# Substitutions in a minibinder against a Bifidobacterium DUF3846 protein

The target was a DUF3846 domain-containing protein from Bifidobacterium, and the sequence used may cover just one domain.

Target sequence: MARNDTIDVLIIEPMKNPRRATIPNTLESLQHAVGGLIERIDLGDPEVDGWCNEEGKINGLAPNRAIRFLEDGPYGRKEEITDIICGTFVITGYDGEGHETSLTKQQADRWEQRFHDPEAIYRTPTGRIGMIPVHVL

The site lay mainly along strands and loops near the target's C-terminus, mixing greasy side chains with polar ones. The binder was a helical protein of 79 residues.

Starting design: DNEFINDAVKQLIEILAKNKNFDKESVKKFVKDFASQFASDYIEDGIMSKKEAKKAAKELNEPIQAILKAALKKSKKKQ

In silico complex, binder last:
């Protein structure tokens, strides 16, 4: 992480719309935001990182958002849930050389839209984990 | 007993109890969205045909109204 600078990030809490924040560019700041030791979330963008609580599922933190990727199939591409993030997570920029950076305005707008609607967790009839957007305004 | 209806109602009640920030319009929208998505899950999982899902959605109408009435009481408490 770059020392002694601040970065512009998105903070995404369970059952809330994303919020923009400026935080110190330090490990402690990320740990404080997620409430524990951090784990990287692969968001599928090489210039953006996600950070969540590494023990969020174990410690019973509330389900927050599903991570979805387009997956190739025999009849085209289809979004599939690849992970469910529990607890607050933070979205930062990434320079490709090991340093977290501020999100650009464009990145912040895109990721705010991507995670705009909070989600509720449920179980499908075969026991799969389902996630459904909720409108909380 | 219709397992789809019972399961849908049970999960709706649990979700709404955990998410107390709903207002009247958001509760109404969510209940409809959930019923639709849950029926689609049954179709995708091969448990129901499209015809059966359409019938089940109609049978959900009365239980959904009861859920909306209960949720509105909780939503007004927030205000």
């Amino acid at each position: 992480m770059a020392r002694n600078d601040t970065i512009d990030v998105l903070i995404i809490e369970p059952m809330k719309n994303p919020r923009r924040a400026t935080i110190p560019n330090t490990l402690e700041s990320l740990q404080h935001a997620v409430g524990g030791l951090i784990e990287r979330i692969d968001l599928g963008d090489p210039e953006v990182d996600g950070w969540c609580n590494e023990e969020g599922k174990i410690n019973g933190l509330a389900p927050n958002r599903a991570i979805r990727f387009l997956e190739d199939g025999p009849y085209g591409r289809k979004e599939e849930i690849t992970d469910i993030i529990c607890g607050t997570f933070v979205i930062t920029g990434y320079d490709g050389e090991g340093h977290e950076t501020s999100l650009t305005k464009q990145q912040a707008d895109r990721w705010e839209q991507r995670f705009h609607d909070p989600e509720a967790i449920y179980r499908t009839p075969t026991g799969r984990i389902g996630m459904i957007p909720v409108h909380v305004l | 007993d219709n397992e789809f209806i019972n399961d849908a109602v049970k999960q709706l009640i649990e979700i709404l109890a955990k998410n107390k920030n709903f207002d009247k319009e958001s509760v109404k929208k969510f209940v409809k969205d959930f019923a639709s998505q849950f029926a689609s899950d049954y179709i995708e999982d091969g448990i129901m045909s499209k015809k059966e899902a359409k019938k089940a959605a109609k049978e959900l109408n009365e239980p959904i109204q009861a859920i909306l009435k209960a949720a509105l009481k909780k939503s007004k408490k927030k205000q």

At the start, binder helices 1 and 2 faced target Y122, P125, I132 and V134, while binder E44 and D45 formed salt bridges with target K78 and R128. Every structure and binding outcome here was computed, not measured. Each step altered the running best and was compared with it.

## Step 1: I15→W and F38→S

One would expect this variant to bind far more weakly than the starting design. I15 in helix 1 had rested on target A120, and F38 in helix 2 on target Y122. The variant could not be placed reliably. Tryptophan may have crowded one contact while serine emptied the other. Neither was kept.

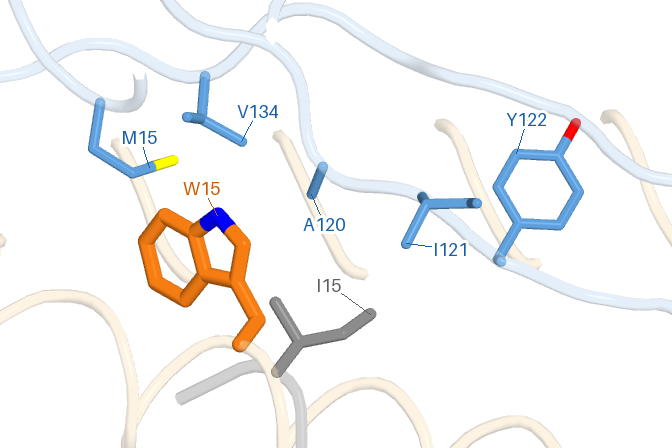
I15→W near target M15, A120 and V134, with the old side chain gray, the new one orange and target residues blue. These views use one predicted model apiece and draw its polar contacts as dashes; a bond that most other predictions lack is treated as absent in the text.

## Step 2: D41→E, Y42→L and I47→F

Predicted binding was weaker than that of the running best. In helix 2, E41 retained the hydrogen bond to target Y122 but lost contact with target P125, which L42 still touched. Loop residue F47 spread from target P125 onto T126. These modest changes did not explain the decline, and the set was discarded.

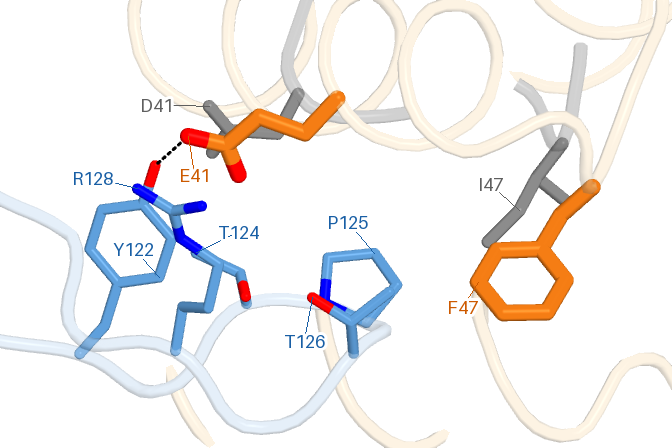
D41→E and I47→F beside target Y122, T124, P125 and T126.

## Step 3: Q11→E, N19→L and F34→L

Introducing these substitutions was predicted to lower binding sharply. Q11 in helix 1 had hydrogen-bonded to the backbone of target R123, loop residue N19 had touched target M15, and F34 in helix 2 had covered target Y122 and I132. No dependable pose emerged. Replacing two amides removed hydrogen-bond donors, which may have mattered. The starting design stayed.

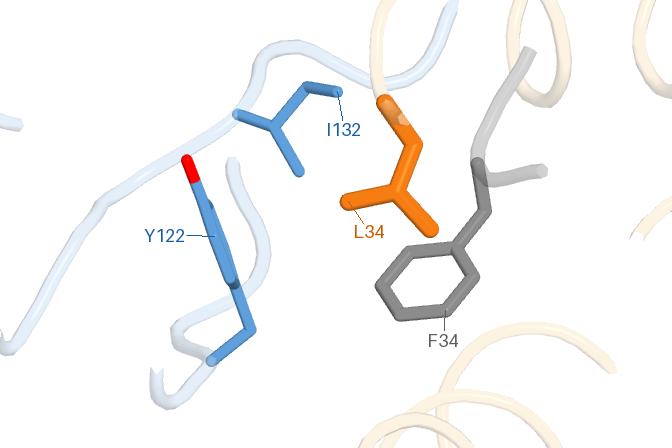
F34→L with target Y122 and I132.

## Step 4: F34→M and D41→E

One would expect this helix 2 variant to bind more tightly, and it became the running best. M34 held target Y122 but let go of I132. E41, one methylene longer than aspartate, traded its hydrogen bond with target Y122 for bonds to T124 and T126, whose hydroxyls are natural partners for a carboxylate.

The pose also shifted. Binder F4 settled against target R123, T124 and P125, while binder Q11 lost its backbone hydrogen bond. Since D41→E had fared worse in other company, the gain could be credited only to the pair.

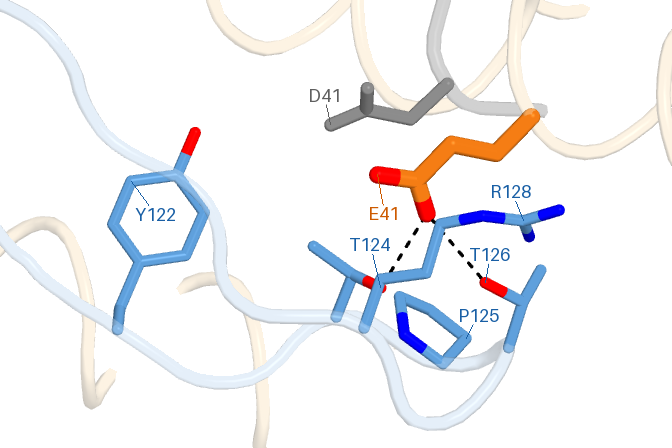
D41→E beside target Y122, T124, T126 and R128.

## Step 5: E14→V, N21→L and E44→P

Modelled binding was much weaker, so the running best stood. V14 in helix 1 still touched target M15. In the loop, L21 moved to target V136, losing N21's backbone hydrogen bond with target L137. P44 gave up salt bridges to target K78 and R128. Proline also lacks the backbone NH that helices use, so it may have disturbed helix 2.

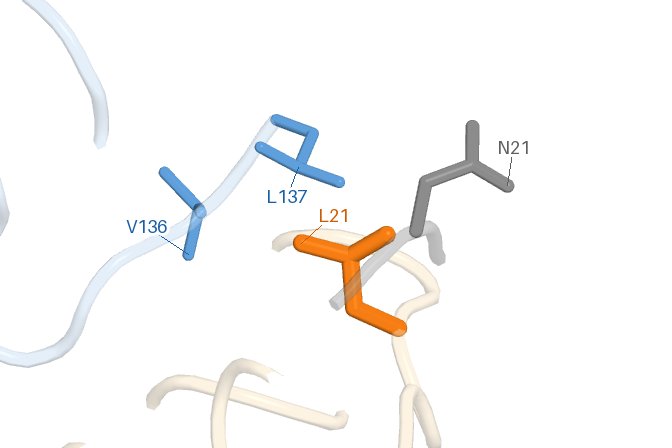
N21→L near target V136 and L137.

## Step 6: N21→K and D45→E

Introducing this pair was predicted to lower binding, and it was dropped. Loop residue K21 preserved the contacts with target L137. E45 in helix 2 kept the salt bridge to target R128 and reached T126, which binder E41 no longer leaned against. Such a small exchange did not clearly account for the loss.

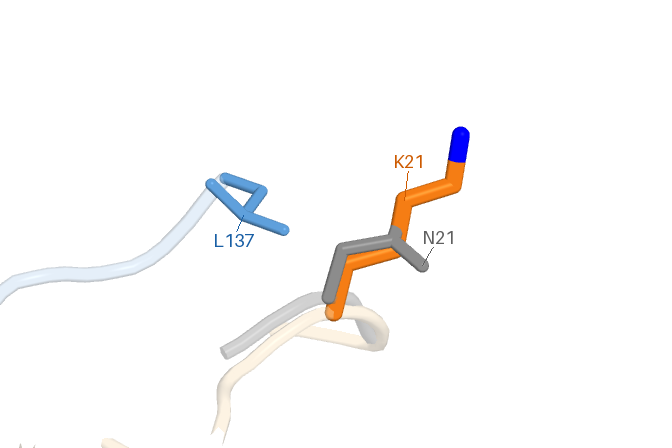
N21→K beside target L137.

## Step 7: K18→V, N21→F and D23→L

One would expect this variant to bind far more weakly, and it was set aside. K18 in helix 1 had touched target M15. In the loop, N21 had bonded to target L137 and D23 had grazed target H135. No reliable complex was obtained. Asparagine and aspartate often stabilize turns, so greasy replacements may have reshaped the loop.

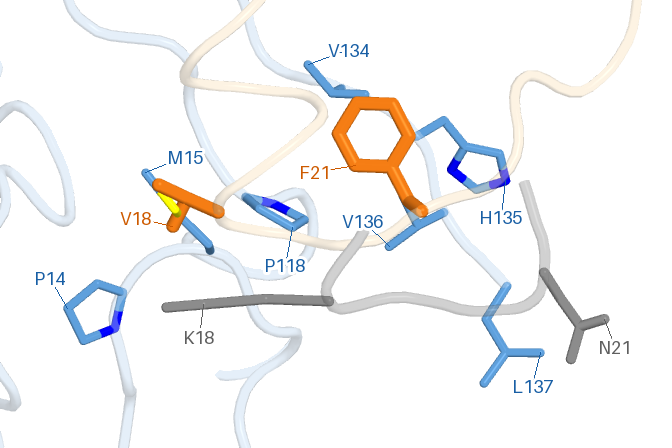
K18→V and N21→F, laid onto the earlier design's pose, near target M15, H135, V136 and L137.

## Step 8: M34→L and D45→E

Predicted binding was on par with the running best, which was retained. In helix 2, L34 reached target I132 as well as Y122, and E45 added target T126 to its salt bridge with R128. Meanwhile binder F38 left target Y122 and binder E41 lay less closely against target T126, so gains and losses may have cancelled.

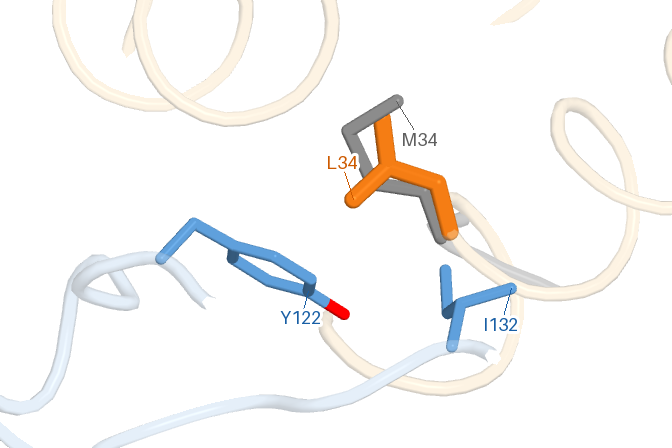
M34→L with target Y122 and I132.

## Step 9: I15→L, L16→D and E41→T

Introducing these substitutions was predicted to cut binding severely, and none survived. In helix 1, I15 had fitted among target M15, P118, E119, A120 and V134; leucine, branching differently, missed E119 and A120. L16 had only brushed target V134, but the charge of D16 may have unsettled the binder's own packing. In helix 2, the shorter T41 lost the hydrogen bonds to target T124 and T126.

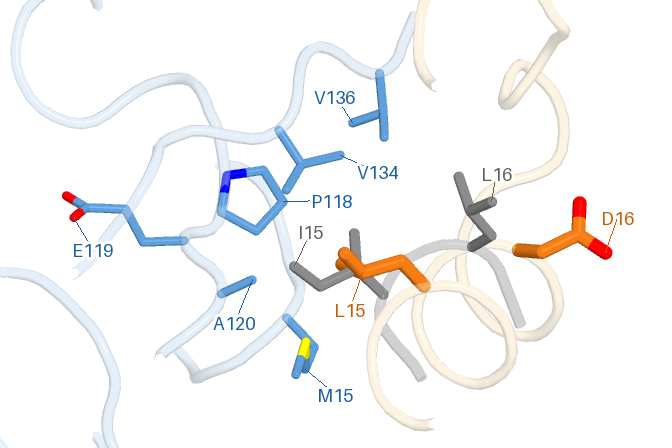
I15→L and L16→D near target M15, P118, E119, A120 and V134.

## Step 10: F4→M and Q37→E

One would expect much weaker binding from this variant, which was also discarded. F4 in helix 1 had lain across target R123, T124 and P125, and Q37 in helix 2 had hydrogen-bonded to target Y122. The new pose was too uncertain to interpret. Losing a flat ring, or adding a charge near target Y122, could have been responsible.

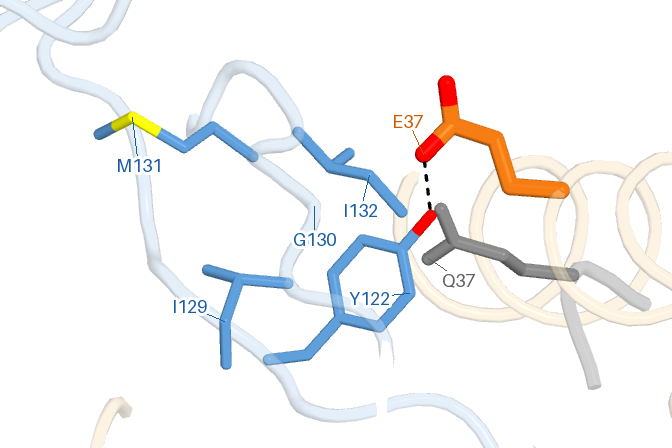
Q37→E near target Y122, M131 and I132.

## Step 11: E14→A and M34→L

Modelled binding was stronger, making this the running best. A14 in helix 1 still touched target M15, and L34 in helix 2 again spanned target Y122 and I132. Leucine suits that greasy patch, and alanine favors helices while removing a charge beside methionine. Because M34→L had been neutral alongside D45→E, either E14→A helped here or D45→E had masked a benefit.

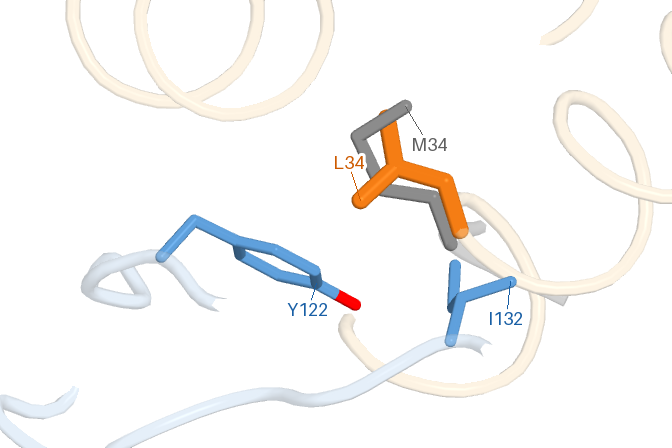
M34→L beside target Y122 and I132.

## Step 12: L12→F, Q37→N and Y42→M

Introducing these substitutions was predicted to raise binding, and all were carried forward. F12 in helix 1 kept the contact with target V134 using a larger greasy surface. In helix 2, N37 retained the hydrogen bond to target Y122 and added one to the backbone of target M131. M42 only skimmed target P125 and T126, whereas tyrosine had rested on T126.

Elsewhere, binder D7 met target Y122 and binder E41 gained a salt bridge with target R128. The added polar bonds may explain the gain, though no substitution was tested alone.

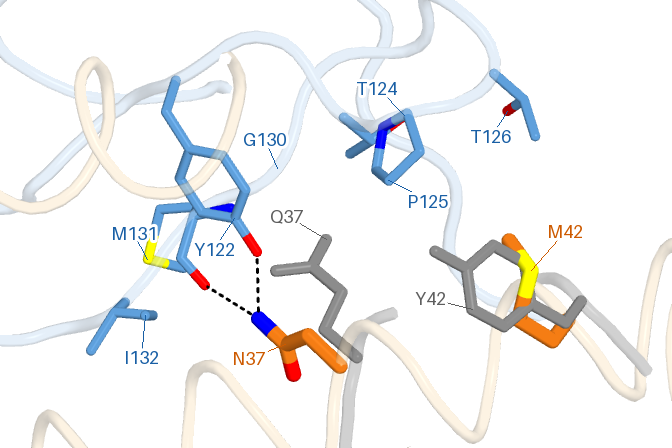
Q37→N and Y42→M near target Y122, P125, T126 and M131.

## Step 13: D33→Q, D45→E and I47→L

One would expect this variant to bind about as tightly as the running best, which stayed. In helix 2, Q33 still touched target I132 and E45 still paired with target R128, although binder E41 lost its own bridge to that arginine. Loop residue L47, like isoleucine, hardly reached target T126. The swaps appeared to preserve most of the relevant chemistry.

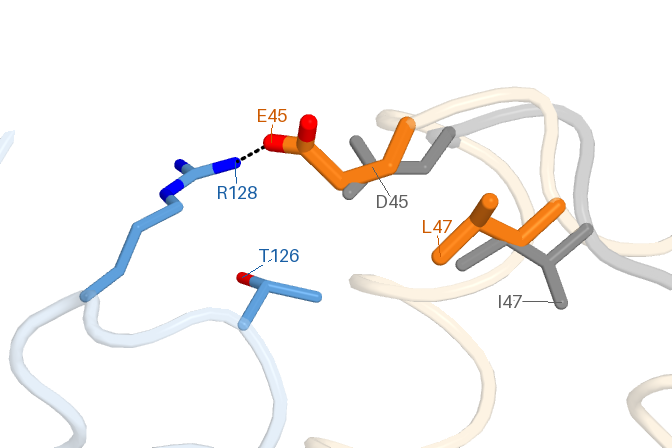
D45→E and I47→L beside target T126 and R128.

## Step 14: N21→K and A71→G

Predicted binding matched the running best, and the pair was not adopted. Loop residue K21 touched target L137 more lightly than asparagine had. Position 71 in helix 3 made no lasting target contact either way. N21→K thus seemed tolerable here, although it had accompanied a decline in step 6.

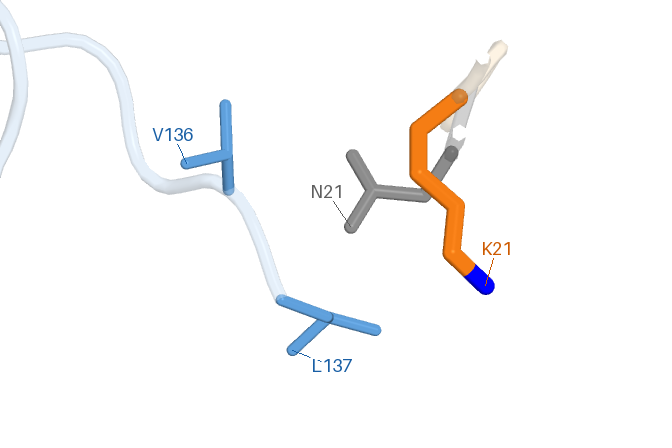
N21→K near target V136 and L137.

## Step 15: F4→P and I67→L

Introducing this pair was predicted to lower binding, so it was dropped. P4 in helix 1 touched target T124 and P125 just as F4 had, and position 67 in helix 3 remained off the interface. The contacts left the loss unexplained, though proline offers less surface than phenylalanine.

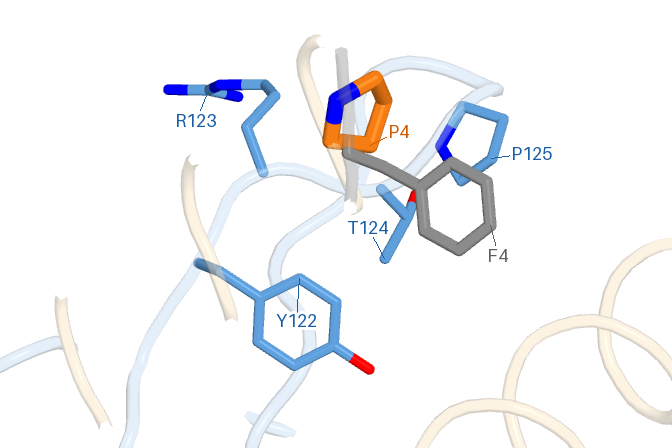
F4→P beside target T124 and P125.

## Step 16: K18→V, V27→I and E62→K

One would expect about equal binding from this variant, and the running best was unchanged. V18 in helix 1 kept target M15 and added target K16. Positions 27 in helix 2 and 62 in helix 3 had no steady target contact before or after. This tolerance suggested that the loop substitutions, more than K18→V, had caused the loss in step 7.

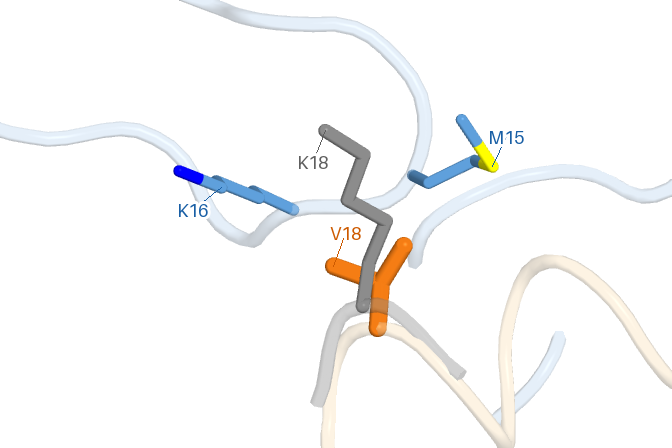
K18→V with target M15 and K16.

## Step 17: F4→V and E41→G

Modelled binding was weaker, and neither substitution was kept. V4 in helix 1 retained target T124 and P125 and added Y122. In helix 2, G41 lost the hydrogen bonds to target T124 and T126 and the salt bridge to R128. Binder E44 and D45 picked up target R128 and T126 respectively, apparently without making up the difference.

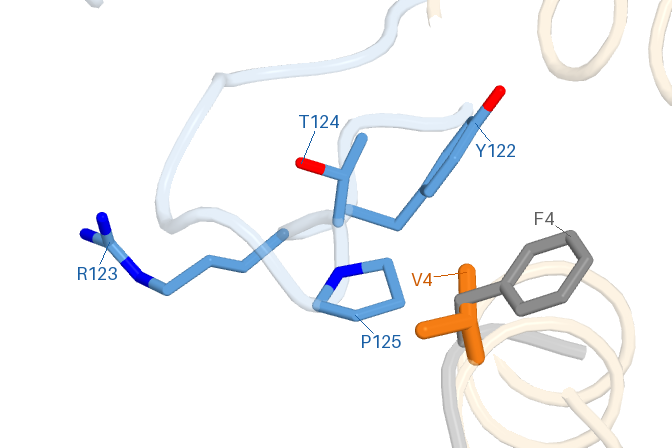
F4→V near target Y122, T124 and P125.

## The final design

The design from step 12 was the overall best, with a confidently modelled interface and far stronger predicted binding than the start. It carried L12→F, E14→A, F34→L, Q37→N, D41→E and Y42→M.

Final design: DNEFINDAVKQFIAILAKNKNFDKESVKKFVKDLASNFASEMIEDGIMSKKEAKKAAKELNEPIQAILKAALKKSKKKQ

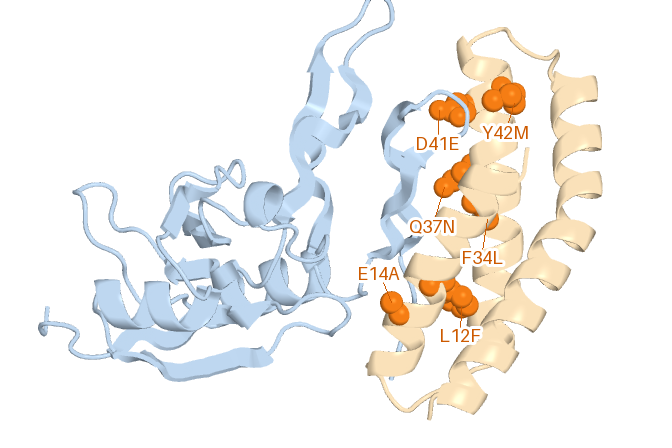
The whole final complex, with the target pale blue, the binder pale orange and side chains that differ from the start as orange spheres.

## What the target wants from a binder

The predictions favored greasy side chains along the target's strands and adjoining loops: binder F4 on target T124 and P125, F12 on target V134, I15 among target M15, A120 and V134, and L34 across target Y122 and I132. Binder F30 and F38 extended this cover to target I132 and P125.

They also favored well-placed polar groups: an amide at binder position 37 for target Y122 and the M131 backbone, glutamate at 41 for target T124, T126 and R128, and acids at 44 and 45 for target K78 and R128.

Changes best avoided, judging by the predictions, were replacing F4 or I15, shortening E41, adding charge at 16 or 37, putting proline at 44, and making loop positions 19, 21 and 23 greasy. Each was tried only alongside other substitutions, so these cautions remain inferences.